Interviewer: The target is a Nudix hydrolase domain-containing protein from Paracoccaceae.

Target sequence: MTAAAFNGAKLLLTHGDRLLTCLRDDRPDIPFPAHWDLPGGGREGQEAPVQCALRELDEEFGLHLSPQALTGRAFPSHSAPGLMSWLFAGQISAAQIAAIRFGNEGQGWCMMPVADYLTHPRAIPHFCRWITAMRR

Starting nanobody: QVQLVESGGGLVQPGGSLRLSCAASGFTFSNYGMIWVRQAPGKGPEWIAYITGGGAIYRDDSTKGRFTISRDNAKNTLYLQMTSLKPEDTALYYCARADLEDSRSSYRGPGTQVTVSS

Computed backbone of the complex, before any changes:
């Protein structure tokens, strides 16, 4: 009956029918090199899942959202059995998109149509499944 | 401290087989994905394959069907089974610990040399 620990949190941030996504570095020592990723990353310290997601969003995109603007769902972690990963859904405005300041990690970012992400050959497959689950 | 130590390299004739091992210590092995990377003389490092803590496998097309990544979480060991070896497979092979969604994973072993020649 103990709550499962988590190892990371990601964000599904949308404006209309498009989601915020970023292109992973083409590095030989990371998983999914040069694949389209979601904002977010690994847990640091003892932060809660939503705090992990918001910290990563600030670091990578310079965006600030209220935790109350997000709806979260836990999924079994793809990388580690017995741990959870979180996906937080929310909407961002055109003004927030215009204010993005992309950080040093990754090759770039875009607002990609959700339908394009779900069929993209370089999308991360388990995020496609999570996005589909969140939309139902 | 995190440690990764590769073994099993050596000299092998074309068409031969080798099994590489990567012994891990200093962390909860099953909580981390693992990657095999190789670096041939005069070339940059090349991603070969990734295996999650739960055993899901992703691999590069160029070695698909010849190289098989696996892990034994009870022994804290990562494996690369190589078959049908070719001279172009000659390289230093090393393992890396990945944090799946975090590009900041950088722990690597010193590598083991594989030389394929007649």
């Amino acid at each position: 009956m103990t709550a499962a620990a988590f190892n990371g949190a990601k964000l599904l941030l949308t404006h209309g029918d498009r989601l915020l996504t970023c292109l992973r570095d083409d590095r030989p020592d990371i998983p999914f090199p040069a694949h389209w990723d979601l904002p977010g990353g690994g847990r640091e310290g003892q932060e809660a899942p939503v705090q992990c997601a918001l910290r990563e969003l600030d670091e990578e995109f310079g965006l600030h959202l209220s935790p109350q603007a997000l709806t979260g769902r836990a999924f079994p972690s793809h990388s580690a059995p017995g741990l959870m990963s979180w996906l937080f859904a929310g909407q961002i405005s055109a003004a927030q998109i215009a204010a993005i300041r992309f950080g040093n990690e990754g090759q770039g970012w875009c607002m990609m149509p959700v339908a394009d992400y779900l069929t993209h050959p370089r999308a991360i497959p388990h995020f496609c499944r999570w996005i589909t689950a969140m939309r139902r | 401290q995190v440690q990764l130590v590769e073994s099993g390299g050596g000299l092998v004739q074309p068409g031969g087989s080798l099994r590489l091992s990567c012994a891990a210590s200093g962390f909860t092995f099953s909580n981390y994905g693992m990657i095999w990377v190789r670096q041939a003389p005069g070339k940059g490092p090349e991603w070969i394959a990734y295996i999650t803590g739960g055993g899901a496998i992703y691999r590069d097309d160029s070695t698909k069907g010849r190289f098989t990544i696996s892990r034994d979480n009870a022994k804290n060991t990562l494996y690369l089974q190589m078959t049908s070896l070719k001279p172009e497979d000659t390289a230093l092979y090393y393992c890396a610990r990945a944090d799946l969604e975090d590009s900041r994973s950088s722990y690597r072993g010193p590598g083991t040399q594989v030389t394929v020649s007649s």

Designer: All the structures and binding outcomes here are computed, and none is measured.

Interviewer: With each chain numbered sequentially, what does Gly53Val do in the nanobody's CDR2?

Designer: It is predicted to be very damaging. Gly53 makes a backbone-to-backbone hydrogen bond with target Ser79, and with valine the nanobody has no reliable placement. That close approach may leave no room for a side chain.

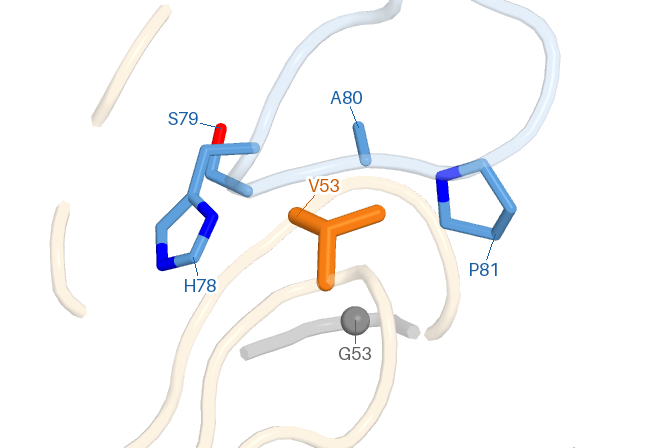
Gly53Val overlaid on the earlier pose near target Ser79 and Ala80, with the old side chain gray, the new one orange and target residues blue. Here and below, any dashes link polar atoms that lie close in one sampled model; the description keeps to bonds found in a majority of the models.

Interviewer: And Glu101Leu, in CDR3?

Designer: It is predicted to be tolerated, with binding about unchanged. A hydrogen bond to target His126 gives way to packing against target Asn7, Gly8, Lys10 and Gly41. Binder Asn31 gains contact with target Leu83, while binder Trp47 loses its hold on target Ile30 and Pro33. These changes may cancel out, and the start remains the running best.

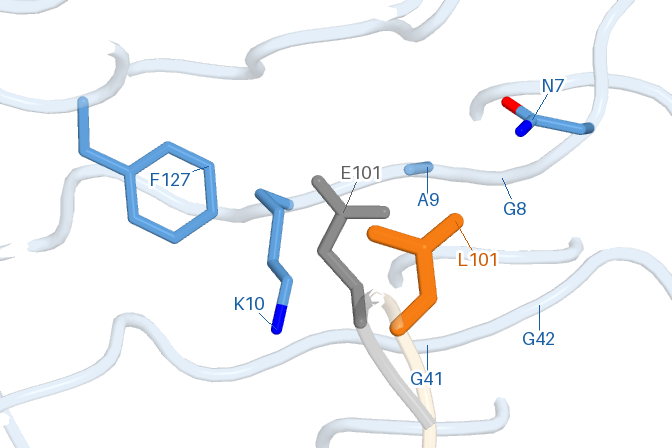
Glu101Leu near target Asn7, Gly8, Lys10 and Gly41.

Interviewer: What about Ser103Tyr, in the same loop?

Designer: Predicted affinity falls sharply. Serine only grazes target Ile30, and the tyrosine variant finds no convincing pose. An aromatic ring may be too bulky here.

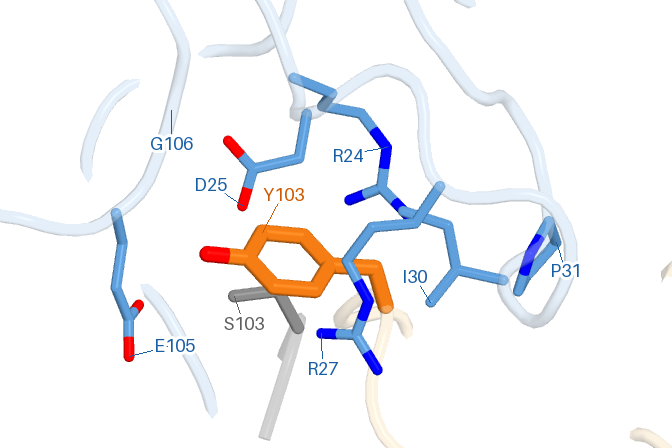
Ser103Tyr near target Arg27, Ile30 and Glu105.

Interviewer: And Ser105Lys, further along CDR3?

Designer: Computed binding goes down. Serine lightly brushes target Arg27, so lysine could bring two positive charges together, although the variant's placement is too uncertain to confirm that.

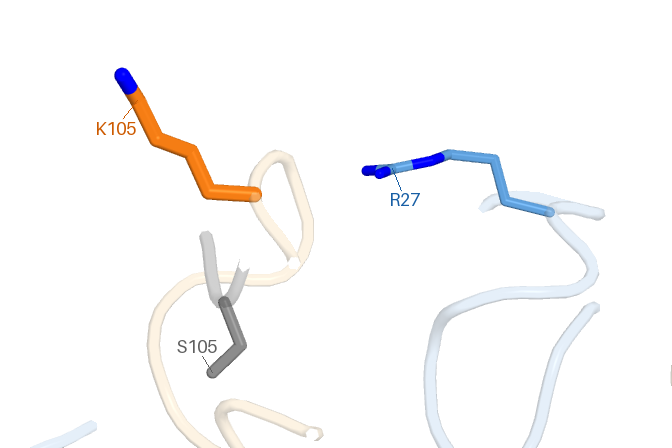
Ser105Lys beside target Arg27.

Interviewer: How does Gly53His fare?

Designer: It is a predicted loss, though smaller than with valine. No dependable pose emerges, and the ring plausibly obstructs the backbone's approach to target Ser79.

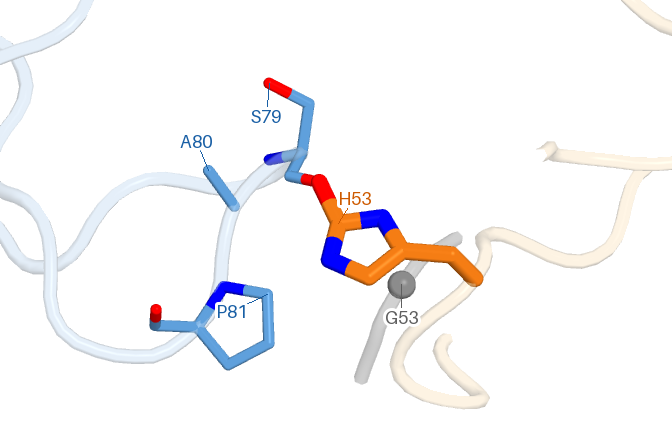
Gly53His near target Ser79, Ala80 and Pro81.

Interviewer: What happens with Asn31Val, in CDR1?

Designer: It is predicted to diminish binding greatly. Asparagine skims target Ser79, Ala80, Pro81 and Leu83, and the valine variant cannot be placed with confidence. Such faint contacts don't explain so large a loss.

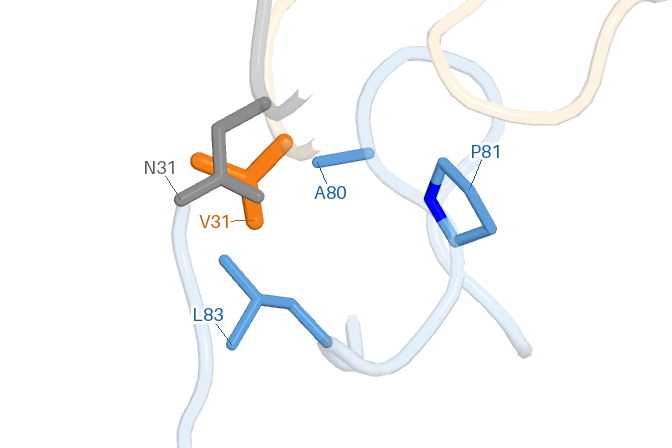
Asn31Val near target Ala80, Pro81 and Leu83.

Interviewer: And Tyr50Arg, in CDR2?

Designer: That is a large predicted loss. Tyrosine rests against target Pro31, whereas arginine leaves the pose unresolved. Aromatic faces pair well with proline rings, and a flexible, charged chain is probably a poor substitute.

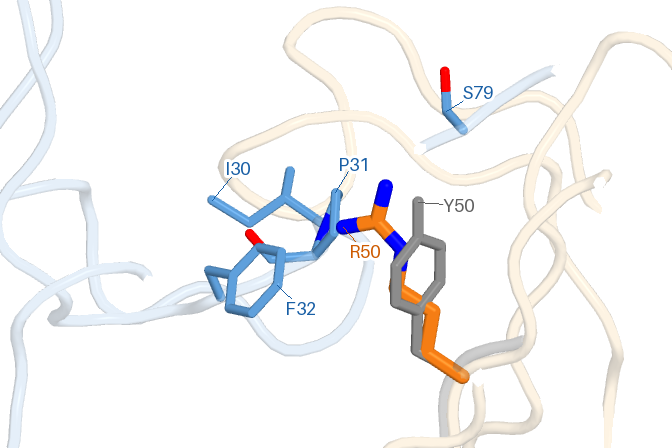
Tyr50Arg overlaid on the earlier pose near target Pro31 and Phe32.

Interviewer: What does Ser103Val do?

Designer: Computed binding drops steeply, with no trustworthy pose. Valine, like tyrosine, is larger and more hydrophobic than serine, which suggests that this spot beside target Ile30 suits a small polar residue.

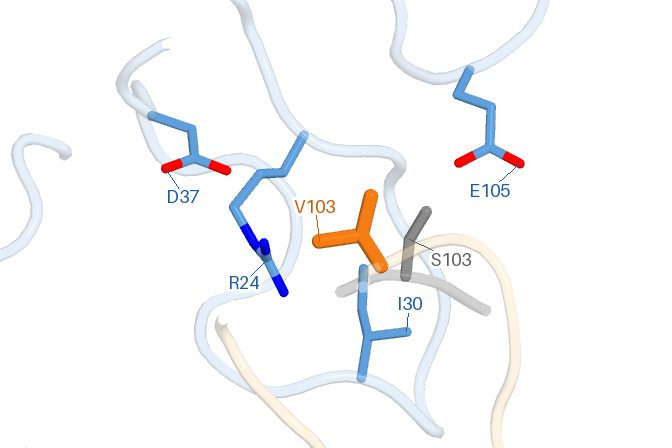
Ser103Val near target Arg24, Ile30 and Glu105.

Interviewer: How about Leu100Glu, in CDR3?

Designer: It is predicted to boost binding greatly. Leucine has no consistent target contact, but glutamate lies against target Pro31, Phe32, His78 and Ser79 and hydrogen-bonds to His78. Binder Glu101 also gains a backbone-to-backbone hydrogen bond with target Gly42, while binder Thr52 loses its packing against His78.

A carboxylate is a good hydrogen-bond acceptor for histidine, so it may anchor CDR3 and help position the neighbouring backbone. This variant becomes the running best.

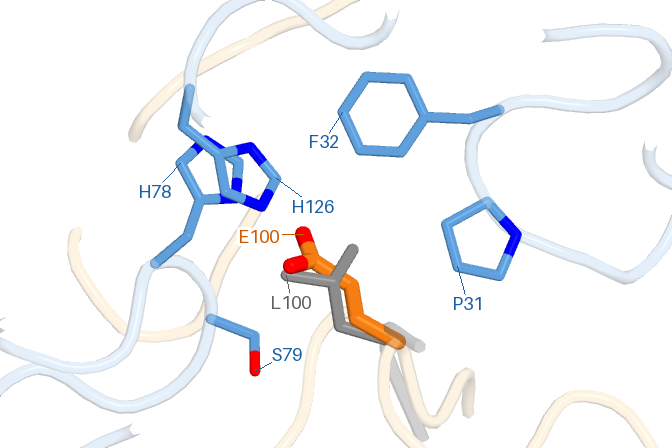
Leu100Glu near target Pro31, Phe32, His78 and Ser79.

Interviewer: With Glu100 carried forward, what does Asn31Arg do?

Designer: Predicted affinity rises. In this background asparagine contacts target Ala80, and arginine reaches target Leu83 as well, although binder Glu100 loses contact with target Phe32. Arginine's long hydrocarbon stem probably covers this nonpolar patch better. The running best now carries both mutations.

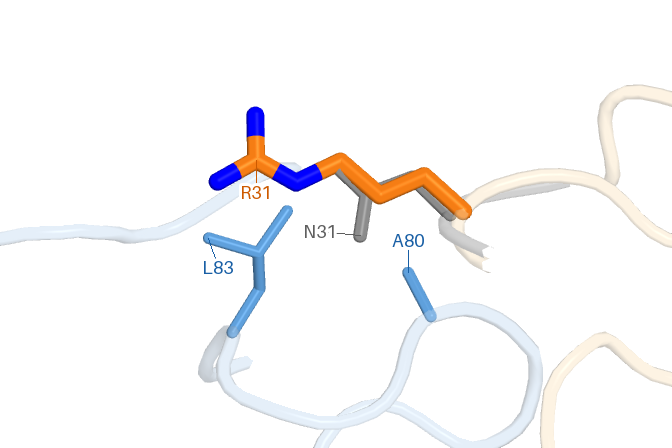
Asn31Arg beside target Ala80 and Leu83.

Interviewer: And Glu100His on that design?

Designer: It is predicted to be strongly damaging. Histidine touches target Gly42, giving up glutamate's contacts with target Pro31, His78 and Ser79. Binder Glu101 loses its backbone bond to Gly42, and binder Tyr58 its packing against His78. Gains elsewhere, including a backbone hydrogen bond from binder Arg104 to target Arg27, apparently cannot compensate, so Glu100 stays.

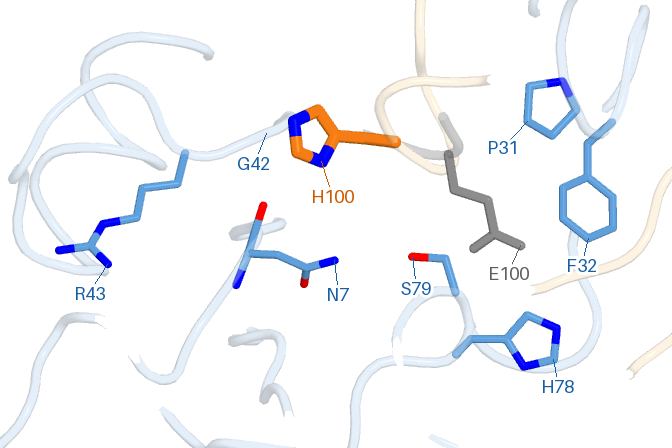
Glu100His near target Pro31, Gly42 and His78.

Interviewer: What about Thr52Gln, in CDR2?

Designer: Computed binding goes far down. Threonine sits against target Ser79, while glutamine contacts target His78 instead. Binder Tyr58 loses both its packing and its hydrogen bond with that histidine, and binder Trp47 loses its bond to the backbone of target Ile30. The longer side chain seems to disturb a useful neighbour.

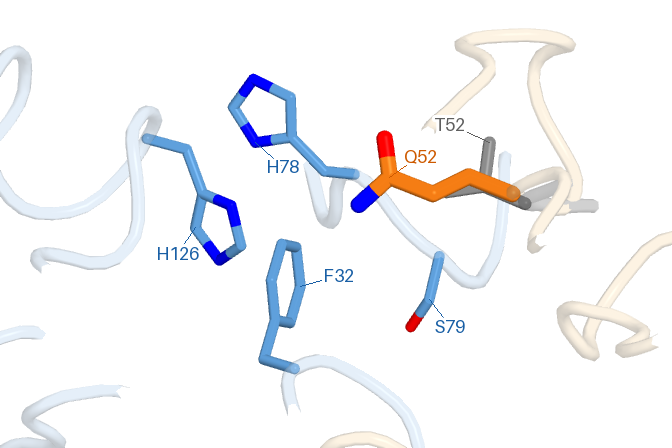
Thr52Gln near target His78 and Ser79.

Interviewer: How does Tyr58Ile fare, also in CDR2?

Designer: It brings a heavy predicted loss. Tyrosine nestles against target Phe32 and His78 and hydrogen-bonds to the latter. Isoleucine has neither the ring nor the hydroxyl, which may be why no clear binding arrangement emerges.

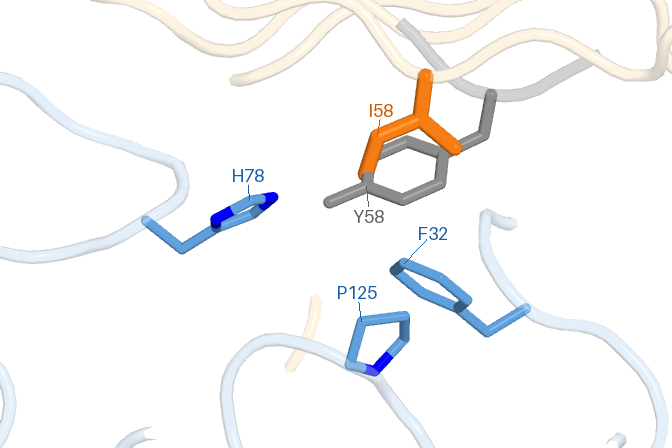
Tyr58Ile near target Phe32 and His78.

Interviewer: And Glu101Asn?

Designer: Predicted affinity falls. Glutamate now lies along target Asn7, Gly8 and Gly42. Asparagine keeps the backbone bond to Gly42, touches target Gly41 and hydrogen-bonds to the backbone of Asn7, but no longer packs against Asn7 or Gly8. This exchange doesn't clearly explain the loss, though it shows that an extra hydrogen bond need not help.

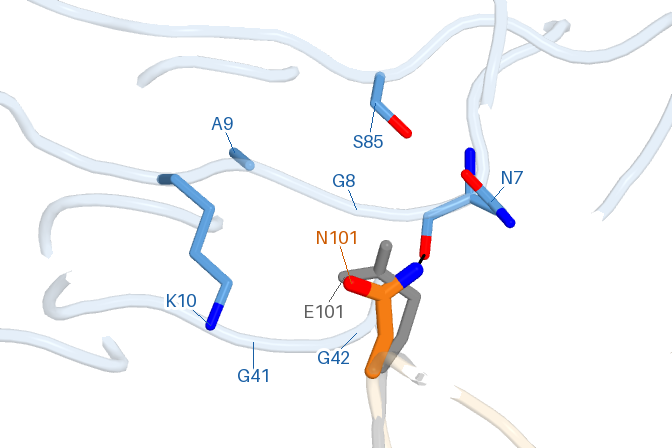
Glu101Asn near target Asn7, Gly8, Gly41 and Gly42.

Interviewer: What does Glu100Asp do?

Designer: It is predicted to diminish binding severely. Aspartate keeps the charge and the contact with target Ser79, but loses target Pro31 and His78, hydrogen bond included. It is one carbon shorter, so reach appears to matter, and charge alone seems insufficient.

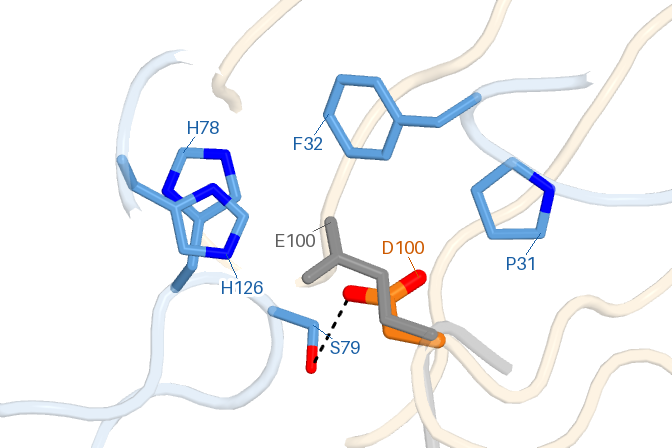
Glu100Asp near target Pro31, His78 and Ser79.

Interviewer: How about Thr52Leu?

Designer: Computed binding drops sharply. Threonine fits against target Ser79, while leucine gives no credible pose. Taken with glutamine, this suggests that a larger residue fits poorly here, whether polar or hydrophobic.

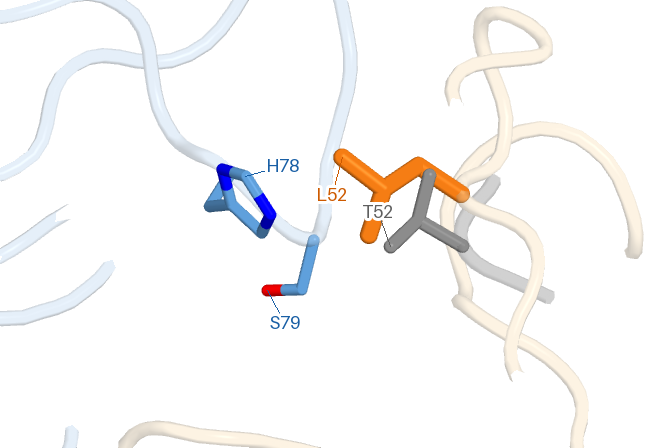
Thr52Leu beside target His78 and Ser79.

Interviewer: And Tyr50Ala?

Designer: It is predicted to be highly damaging. In the running best, tyrosine meets both target Pro31 and Phe32, and with alanine the placement becomes uncertain. Neither a small residue nor a long charged one replaces it, which points to the ring as the useful feature.

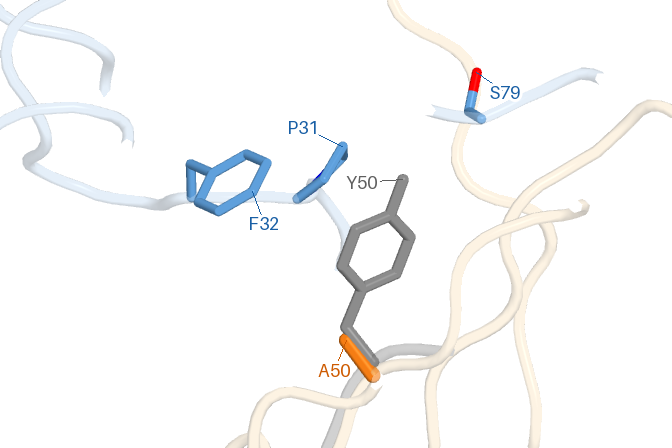
Tyr50Ala overlaid on the earlier pose near target Pro31 and Phe32.

Interviewer: What happens with Gly53Met?

Designer: Predicted affinity falls a long way, and no firm pose remains. Even a flexible side chain fares poorly, consistent with glycine's small size or backbone freedom permitting the bond to target Ser79.

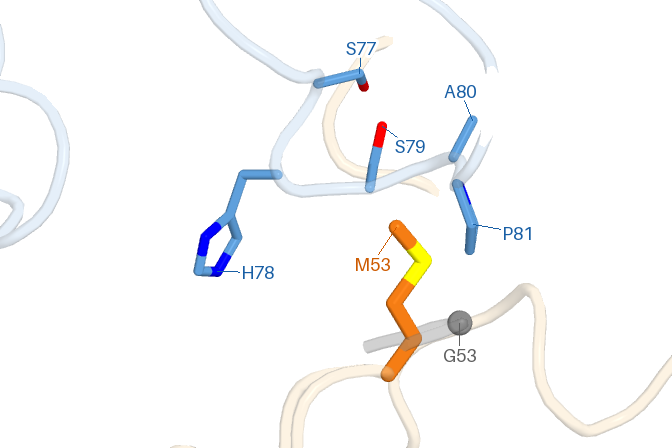
Gly53Met near target His78, Ser79 and Ala80.

Interviewer: Which design ranks highest overall?

Designer: The one carrying Leu100Glu and Asn31Arg, with a large predicted gain over the start and a confidently modelled interface.

Its sequence: QVQLVESGGGLVQPGGSLRLSCAASGFTFSRYGMIWVRQAPGKGPEWIAYITGGGAIYRDDSTKGRFTISRDNAKNTLYLQMTSLKPEDTALYYCARADEEDSRSSYRGPGTQVTVSS

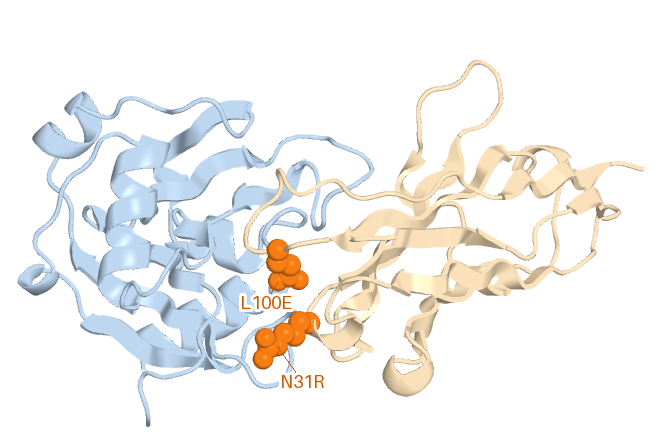
The whole complex, with the target pale blue, the binder pale orange and the side chains from Asn31Arg and Leu100Glu as orange spheres.

Interviewer: What does this target want from a binder?

Designer: The predictions favor hydrophobic and aromatic cover for the target loop from Pro28 to Pro33. Binder Ile35, Val37, Pro45, Trp47, Tyr50 and Ala98 supply it, though only Tyr50 among these is varied here. Around target His78 and Ser79, they favor well-placed hydrogen bonds from a full-length glutamate at binder position 100, tyrosine at 58 and the glycine backbone at 53, with a compact threonine at 52.

Elsewhere on the binder, they favor arginine at 31 to reach target Leu83, and a small polar serine at 103. In the final model, Ser103 hydrogen-bonds to target Glu105, binder Arg104 forms a salt bridge with that same residue, and binder Glu101 pairs its backbone with target Gly42.

They disfavor added bulk at 52, 53 or 103, removing the rings at 50 or 58, aspartate or histidine at 100, asparagine at 101, valine at 31 and lysine at 105.